# Nanobody substitutions against a RelE/ParE family toxin

The target is a type II toxin-antitoxin system RelE/ParE family toxin from Caulobacterales: MKVRISAPAAAELAAAVAYLWAENPTAARAVGAAIERAIESLTDFPHRGRSGQFPGTRELPVRNAPYVVIYAVRDEDVLVLRIRHTSRDPSP

The starting binder is a nanobody (VHH): QVQLVESGGGLVQAGGSLRLSCAASGFTSLILLMAWYRQAPGKEREWVAAIEGYSDDTKYADSVKGRFTISRDNAKNTVYLQMNSLKPEDTAVYYCYVYSGRDYWGQGTQVTVSA

Here is the predicted structure of the unmutated complex.
């Protein structure tokens, strides 16, 4: 199943990496890689995330990083909607 | 295959301007960060400016703030460095850098600022 990344989610991934880059590029790379691996896993396991706050959404906690991937499983693809920091992002 | 192609370097008098370009191609992953680095003779490579891959948020080293501007053409995956009010201390090899799942470096372009 193809995974597509929305413009907001792509910007949030870029911002997560950029947030750490100035102080710790190694940590920035590790966080970026962890989020990308979580997103890639949805190609094979689109339902592995838990039910999200809104109907039709799911949430996948990122291993080894304080982020959650918020996504929808659609008829022909998975759409990543948001990538949120677990402690600093408010509820929808 | 991934390519970073830098251009725009050269010789310029102090107080002058140059515009560097870096065309990025062949990326299959998201481009998360684009930046310029420089390395003067006998010094370590240092960060100059960065721009986020999916926003216009930019950051600059203190030594270039107000003189240099990083920008991006989203349609062409090309990053620019506009360098104004150039000083002899800006003389260096300038490297394009991209983070997209891993580090990618350009070949470098020489900038020489004469007094």
């Amino acid at each position: 199943m193809k995974v597509r990344i929305s413009a907001p989610a792509a910007a949030e991934l870029a911002a997560a990496v950029a947030y750490l880059w100035a102080e710790n590029p190694t940590a920035a790379r590790a966080v970026g890689a962890a989020i990308e691996r979580a997103i890639e896993s949805l190609t094979d396991f689109p339902h592995r995330g838990r039910s999200g706050q809104f109907p039709g959404t799911r949430e996948l906690p990122v291993r080894n990083a304080p982020y959650v991937v918020i996504y929808a499983v659609r008829d022909e693809d998975v759409l990543v909607l948001r990538i949120r920091h677990t402690s600093r992002d408010p509820s929808p | 295959q991934v390519q970073l192609v830098e251009s725009g370097g050269g010789l310029v008098q102090a107080g002058g301007s140059l515009r560097l370009s870096c065309a990025a191609s062949g990326f299959t992953s998201l481009i998360l960060l684009m930046a310029w680095y420089r390395q003067a003779p006998g010094k370590e490579r240092e960060w100059v400016a960065a721009i986020e891959g999916y926003s216009d948020d930019t950051k600059y080293a203190d030594s270039v703030k107000g003189r240099f501007t990083i920008s991006r053409d989203n349609a062409k995956n090309t990053v620019y460095l506009q360098m104004n009010s150039l000083k002899p201390e800006d003389t260096a090899v300038y490297y394009c850098y991209v983070y997209s799942g891993r580090d990618y470096w350009g070949q470098g372009t020489q900038v020489t600022v004469s007094a």

The site is mostly helical and rich in alanine, with the target's Leu13, Val17, Trp21 and Arg29 among its larger side chains and Ile5 joining from a strand. All structures and binding effects here are computed, not measured.

Residues are numbered sequentially along each chain, without an antibody numbering scheme. Each mutant is made from and compared with the parent sequence, meaning the best design so far.

## Mutant 1

In the binder's CDR1, Leu30 packs against target Ile5 and Ala10, and Leu32 against Leu13 and Ala14. Identify the impact of L30R+L32I on predicted binding strength.

Result: Predicted binding strength decreases sharply, and no reliable pose emerges. Arginine may suit a nonpolar patch poorly, but the two effects cannot be separated.

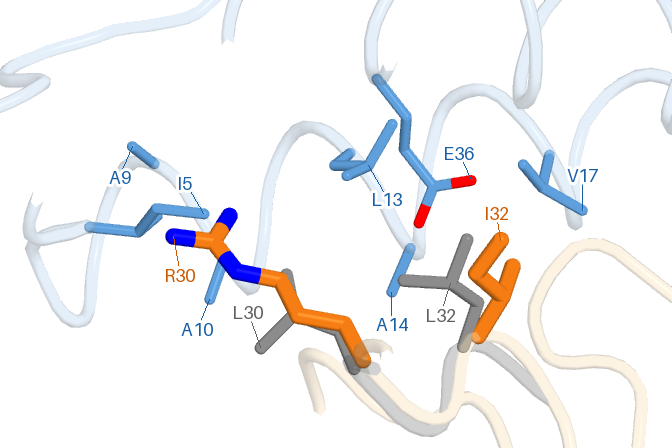
L30R+L32I overlaid on the parent pose near target Ile5, Ala10, Leu13 and Ala14, with old side chains gray, new ones orange and target residues blue. Dashes in these pictures mark polar contacts in a single prediction; the discussion ignores those that don't recur across predictions.

## Mutant 2

Binder Glu52, in CDR2, lies against target Ala15 and Ala18. Describe the change in predicted affinity resulting from E52Y.

Result: Predicted affinity falls steeply, and the binder's placement becomes uncertain. The helix surface may leave too little room for a rigid ring.

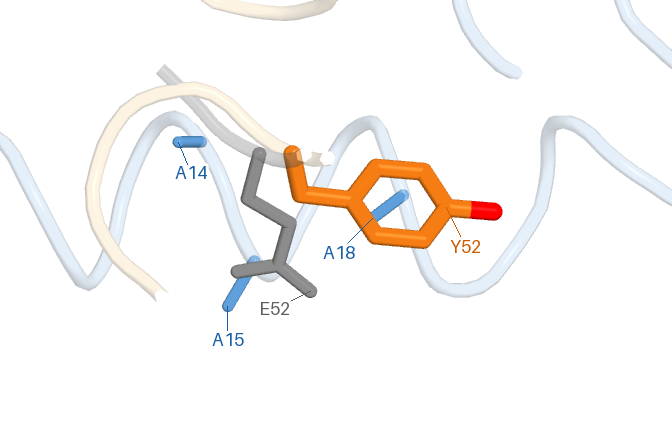
E52Y beside target Ala14, Ala15 and Ala18.

## Mutant 3

Binder Leu33 (CDR1) touches target Ala18 and Trp21, while Tyr54 (CDR2) covers Ala10 and Ala11. Any predicted binding penalty from L33I+Y54G?

Result: Yes, a large one, with no dependable model of the complex. Glycine removes the ring and isoleucine branches nearer the backbone, so either could spoil the packing.

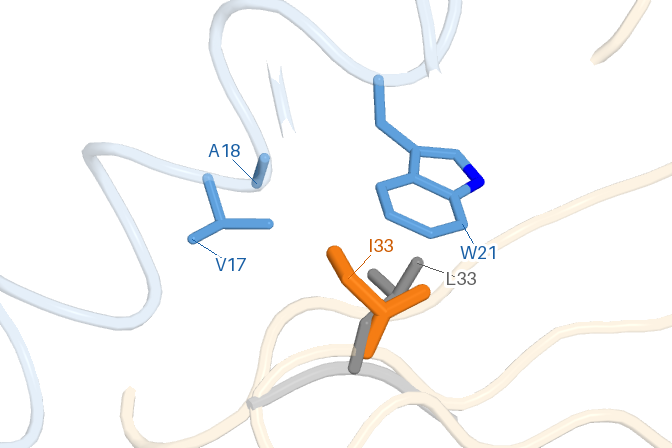
L33I beside target Val17, Ala18 and Trp21.

## Mutant 4

Binder Leu33 rests on target Ala18 and Trp21, and Tyr54 on Ala10 and Ala11. If we make L33G+Y54W, do we lose predicted affinity?

Result: Yes, predicted affinity falls a long way, and the pose is unresolved. Glycine could leave a cavity beside target Trp21, or tryptophan could crowd the alanines.

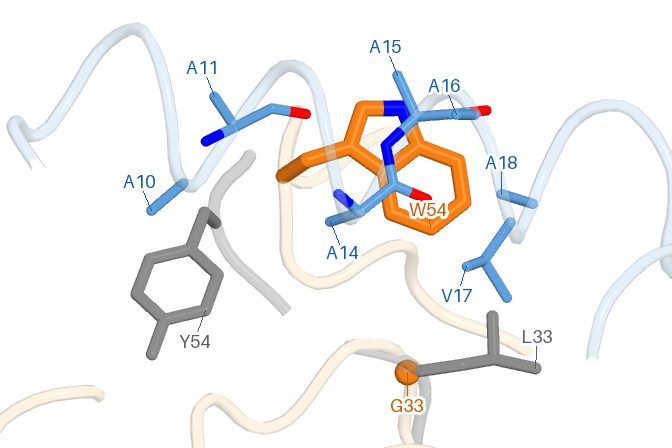
L33G+Y54W overlaid on the parent pose near target Ala10, Ala11 and Ala18.

## Mutant 5

Binder Tyr54 meets target Ala10 and Ala11, and Tyr99, in CDR3, meets Val17, Trp21 and Arg29. What happens to predicted binding when the binder carries Y54F+Y99F?

Result: Binding probably deteriorates greatly, with no trustworthy pose. Both rings remain, so one or both hydroxyl groups may matter, although the parent's contacts do not explain why.

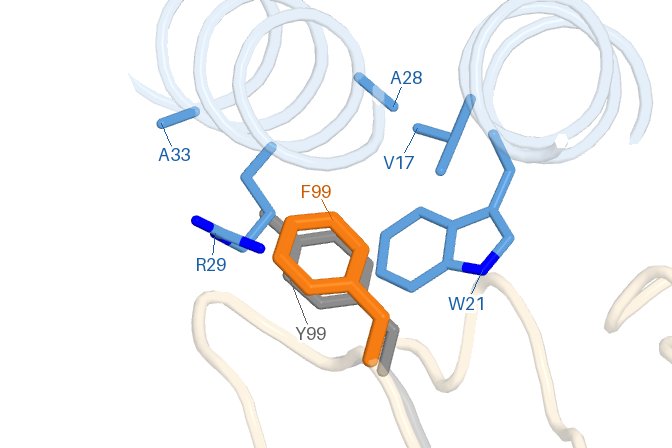
Y99F beside target Val17, Trp21 and Arg29.

## Mutant 6

Binder Leu32 contacts target Leu13 and Ala14, and its neighbour Leu33 contacts Ala18 and Trp21. Identify the impact of L32P+L33F on predicted binding strength.

Result: Predicted binding strength drops heavily, and the binder finds no clear position. Proline may distort CDR1, or phenylalanine may overfill the space by target Trp21.

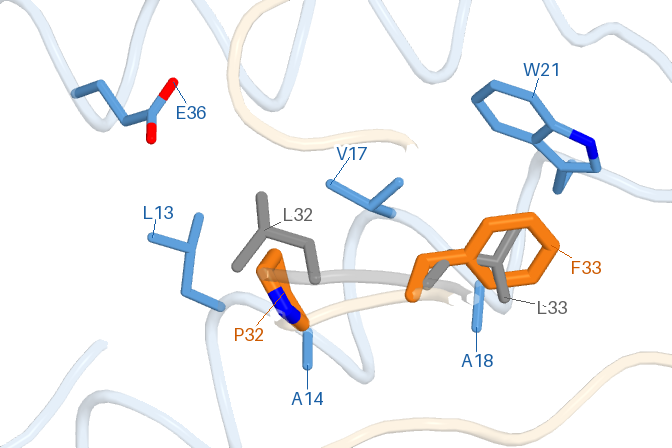
L32P+L33F overlaid on the parent pose near target Leu13, Ala14, Ala18 and Trp21.

## Mutant 7

Binder Leu32 sits on target Leu13 and Ala14, and Tyr54 on Ala10 and Ala11. Describe the change in predicted affinity resulting from L32D+Y54P.

Result: Predicted affinity falls sharply, leaving the docking uncertain. Burying aspartate against nonpolar residues is usually costly, and proline may also bend CDR2.

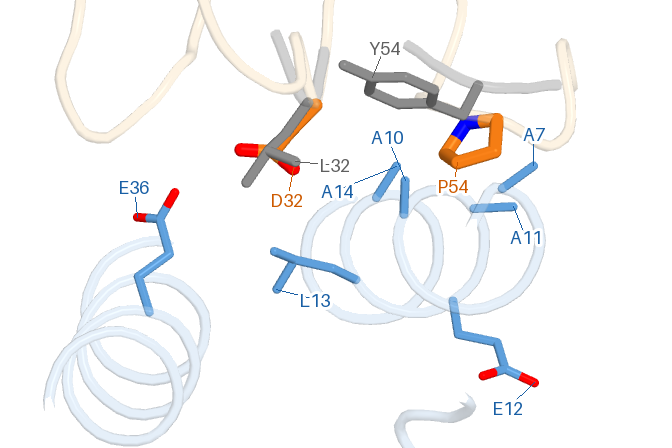
L32D+Y54P overlaid on the parent pose near target Ala10, Ala11, Leu13 and Ala14.

## Mutant 8

In the binder's CDR3, Tyr97 packs against target Trp21, and Asp103 forms a salt bridge with Arg29. Any predicted binding penalty from Y97W+D103E?

Result: Yes, a heavy one, and no pose is convincing. Tryptophan may be too bulky here, or glutamate's extra length may misalign the salt bridge despite keeping the charge.

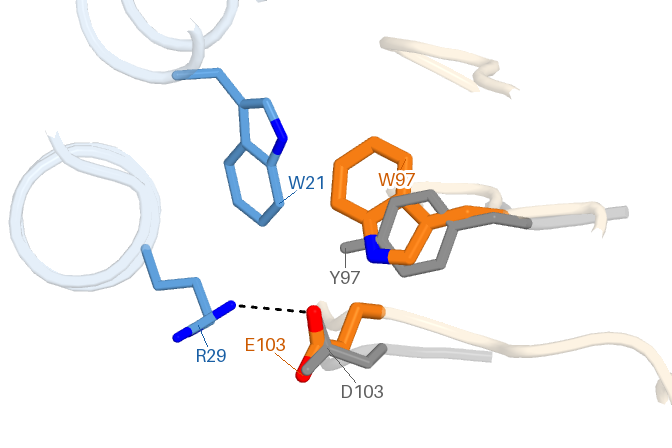
Y97W+D103E beside target Trp21 and Arg29.

## Mutant 9

Binder Leu33 and Tyr97 both touch target Trp21, and Leu33 also reaches Ala18. If we make L33R+Y97K, do we lose predicted affinity?

Result: Yes, a great deal, and the complex cannot be modelled reliably. Two new positive charges plausibly clash with a hydrophobic patch that has target Arg29 nearby.

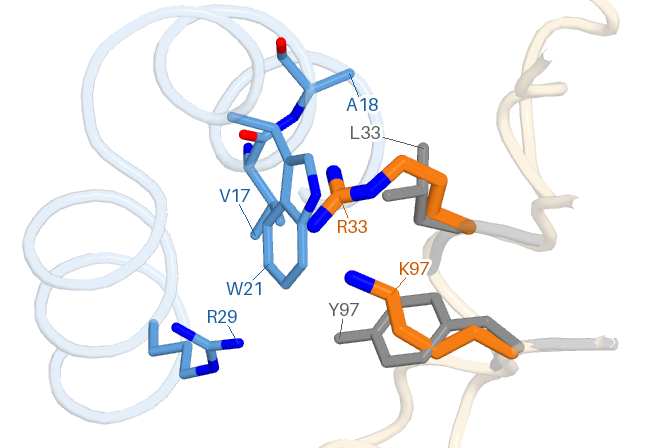
L33R+Y97K overlaid on the parent pose near target Ala18, Trp21 and Arg29.

## Mutant 10

Binder Tyr99 spans target Val17, Trp21 and Arg29, while Asp103 pairs with that arginine. What happens to predicted binding when the binder carries Y99T+D103E?

Result: Binding probably becomes far weaker, with no settled pose. Threonine is likely too short to span those residues, and glutamate may shift the salt bridge.

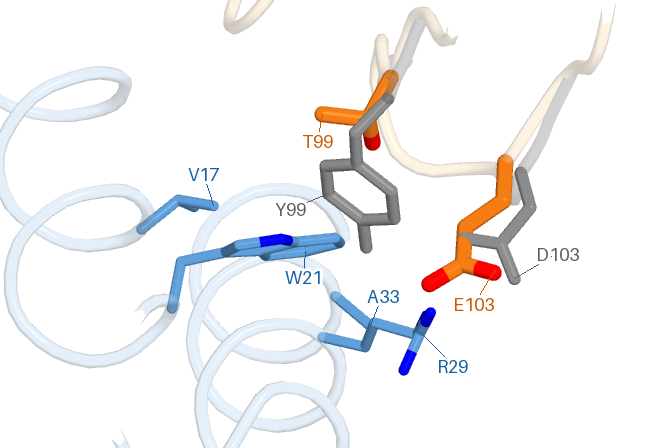
Y99T+D103E overlaid on the parent pose near target Val17, Trp21 and Arg29.

## Mutant 11

Binder Leu33 fits against target Ala18 and Trp21. Identify the impact of L33G alone on predicted binding strength.

Result: Predicted binding strength decreases greatly, and the pose becomes unreliable. Removing this side chain probably strips away packing and loosens the loop. That is enough to account for mutant 4, so the effect of Y54W remains unknown.

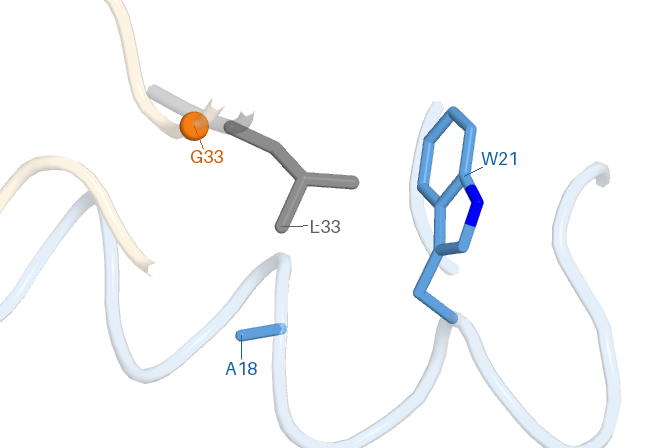
L33G overlaid on the parent pose near target Ala18 and Trp21.

## Mutant 12

The ring of binder Tyr99 lies among target Val17, Trp21 and Arg29. Describe the change in predicted affinity resulting from Y99D.

Result: Predicted affinity falls steeply, and no clear binding mode remains. Any attraction between aspartate and target Arg29 apparently cannot make up for the lost packing.

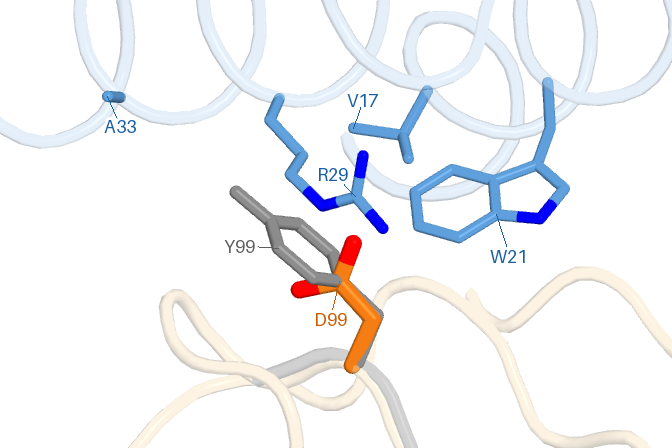
Y99D overlaid on the parent pose near target Val17, Trp21 and Arg29.

## Mutant 13

Binder Asp57 (CDR2) has no consistent contact with the target, whereas Tyr99 touches Val17, Trp21 and Arg29. Any predicted binding penalty from D57S+Y99L?

Result: Yes, a penalty, though milder than the earlier ones. Binder Ser57 makes no lasting contact either, and Leu99 keeps only target Arg29. Losing the contacts with Val17 and Trp21 is the likelier cause, but neither substitution is tested alone.

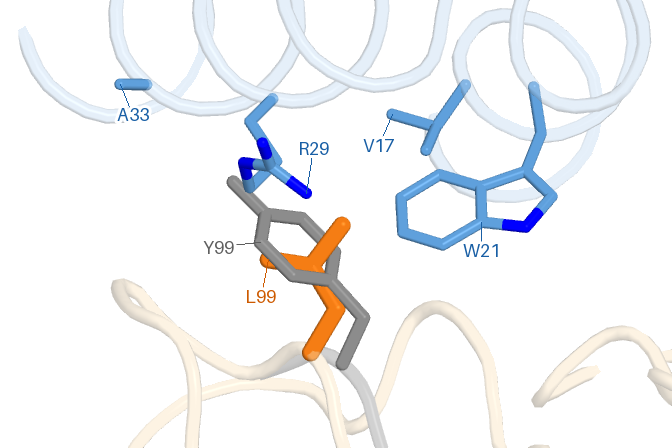
Y99L beside target Val17, Trp21 and Arg29.

## Mutant 14

Binder Tyr54 covers target Ala10 and Ala11, and Asp103 pairs with Arg29. If we make Y54F+D103G, do we lose predicted affinity?

Result: Yes, predicted affinity drops heavily, and the binder's position is in doubt. Glycine cannot form the salt bridge, but Y54F, shared with mutant 5, could also contribute.

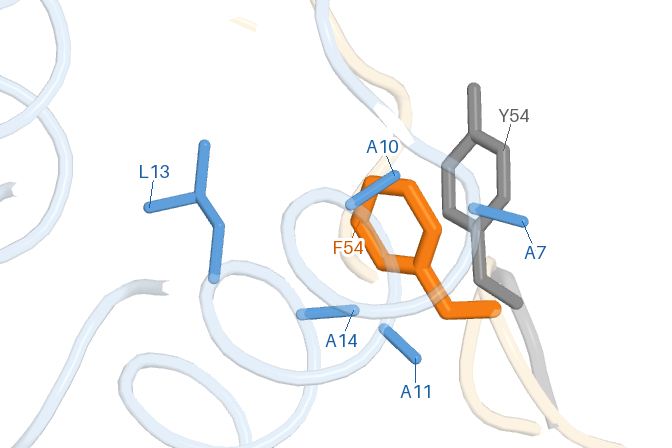
Y54F overlaid on the parent pose near target Ala10, Ala11 and Ala14.

## Mutant 15

Binder Tyr54 rests on target Ala10 and Ala11, and Tyr99 on Val17, Trp21 and Arg29. What happens to predicted binding when the binder carries Y54G+Y99S?

Result: Binding probably deteriorates severely, with no credible pose. Removing both rings presumably sacrifices packing in two parts of the site.

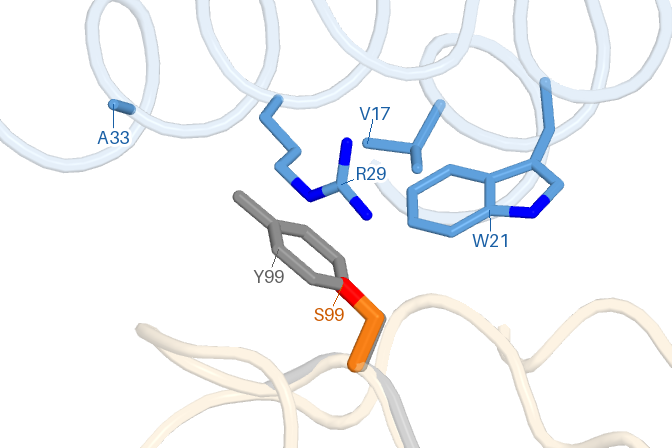
Y99S overlaid on the parent pose near target Val17, Trp21 and Arg29.

## Mutant 16

Binder Gly101, in CDR3, only grazes target Glu36. Identify the impact of G101F on predicted binding strength.

Result: Predicted binding strength increases. Binder Phe101 packs against target Leu13, Gly32 and Glu36. Because the target's glycine has no side chain, it probably leaves a hollow that the ring can fill. G101F is carried forward into the parent sequence.

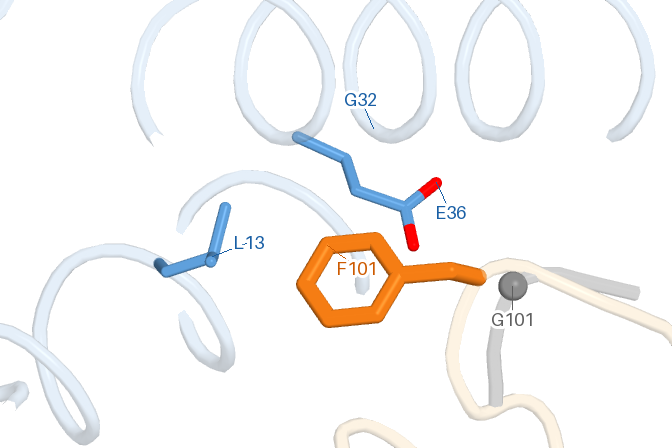
G101F beside target Leu13, Gly32 and Glu36.

## Mutant 17

Binder Leu32 packs against target Leu13 and Ala14. Describe the change in predicted affinity resulting from L32I.

Result: Predicted affinity falls. Binder Ile32 keeps both contacts and adds target Val17, but binder Tyr54 loses a contact it has with Ala14 in the current parent sequence. The different branching may nudge neighbouring side chains, and the new contact brings no net benefit. The parent sequence is unchanged.

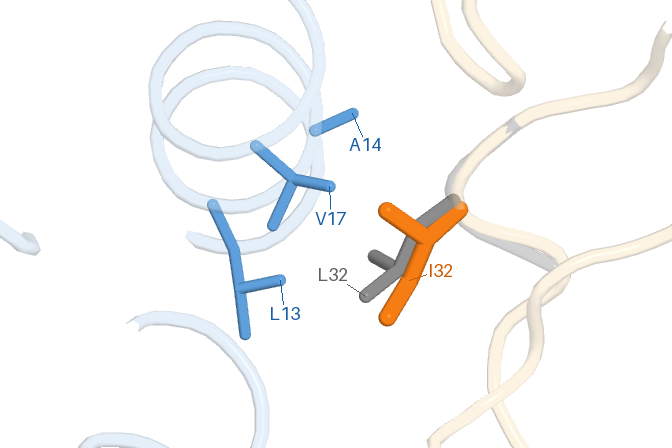
L32I beside target Leu13, Ala14 and Val17.

## Mutant 18

Binder Leu32 touches target Leu13 and Ala14, and Tyr97 touches Trp21. Any predicted binding penalty from L32I+Y97M?

Result: None; the prediction is a bonus. Binder Ile32 again adds target Val17, and Tyr54 again loses Ala14. Binder Met97 keeps the contact with Trp21, while framework Trp47 gains one with target Ala22.

This mutant differs from mutant 17 only by Y97M, so methionine makes the difference, at least alongside Ile32. Its slim, flexible, nonpolar side chain may let the framework settle closer to the helix. Both substitutions are carried forward.

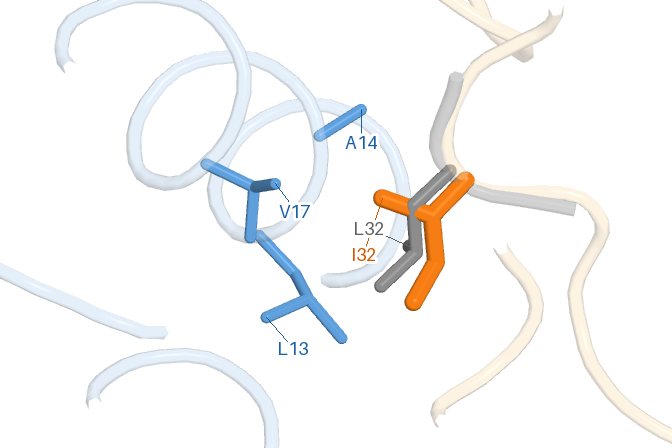
L32I beside target Leu13, Ala14 and Val17.

## The best design

The best design carries L32I+Y97M+G101F: QVQLVESGGGLVQAGGSLRLSCAASGFTSLIILMAWYRQAPGKEREWVAAIEGYSDDTKYADSVKGRFTISRDNAKNTVYLQMNSLKPEDTAVYYCMVYSFRDYWGQGTQVTVSA

It is predicted to bind far better than the starting nanobody, and its interface is modelled with confidence.

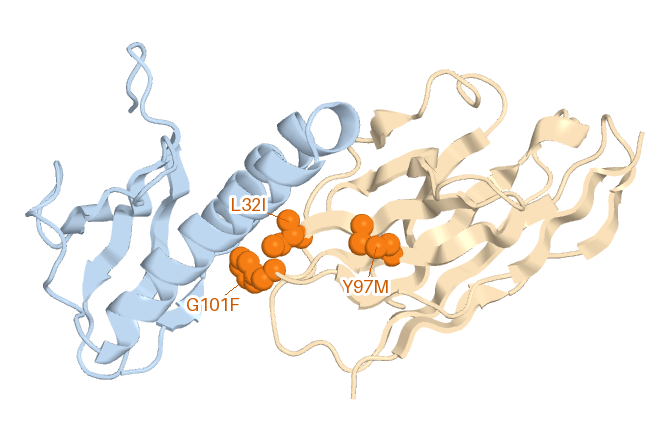
The whole final complex, with the target pale blue, the binder pale orange and the side chains that differ from the start shown as orange spheres.

## What this target wants from a binder

The predictions favor closely fitted, mostly nonpolar side chains along the alanine-rich helix. Binder Leu30 covers target Ile5 and Ala10, Tyr54 covers Ala10 and Ala11, and Ile32 meets Leu13, Ala14 and Val17, although isoleucine by itself does worse there than leucine. Binder Glu52, against target Ala14 and Ala18, is preferred to tyrosine.

Around target Trp21, the predictions favor leucine at binder position 33, methionine at 97 (tested only with Ile32) and tyrosine at 99. The binder's framework joins in, with Tyr37 hydrogen bonding to Trp21 and Trp47 packing against Ala22. Phenylalanine at binder position 101 extends the interface over target Leu13, Gly32 and Glu36. Two salt bridges complete it, from binder Asp103 to target Arg29 and from binder Arg102 to target Glu36.

The clearest things to avoid are removing the binder's Leu33 side chain, putting aspartate at 99 and putting tyrosine at 52. Charges on the nonpolar patches, prolines in the contacting loops and replacements for binder Tyr54 or Asp103 also fare poorly in the predictions, but are seen only in paired substitutions, so their individual costs are uncertain.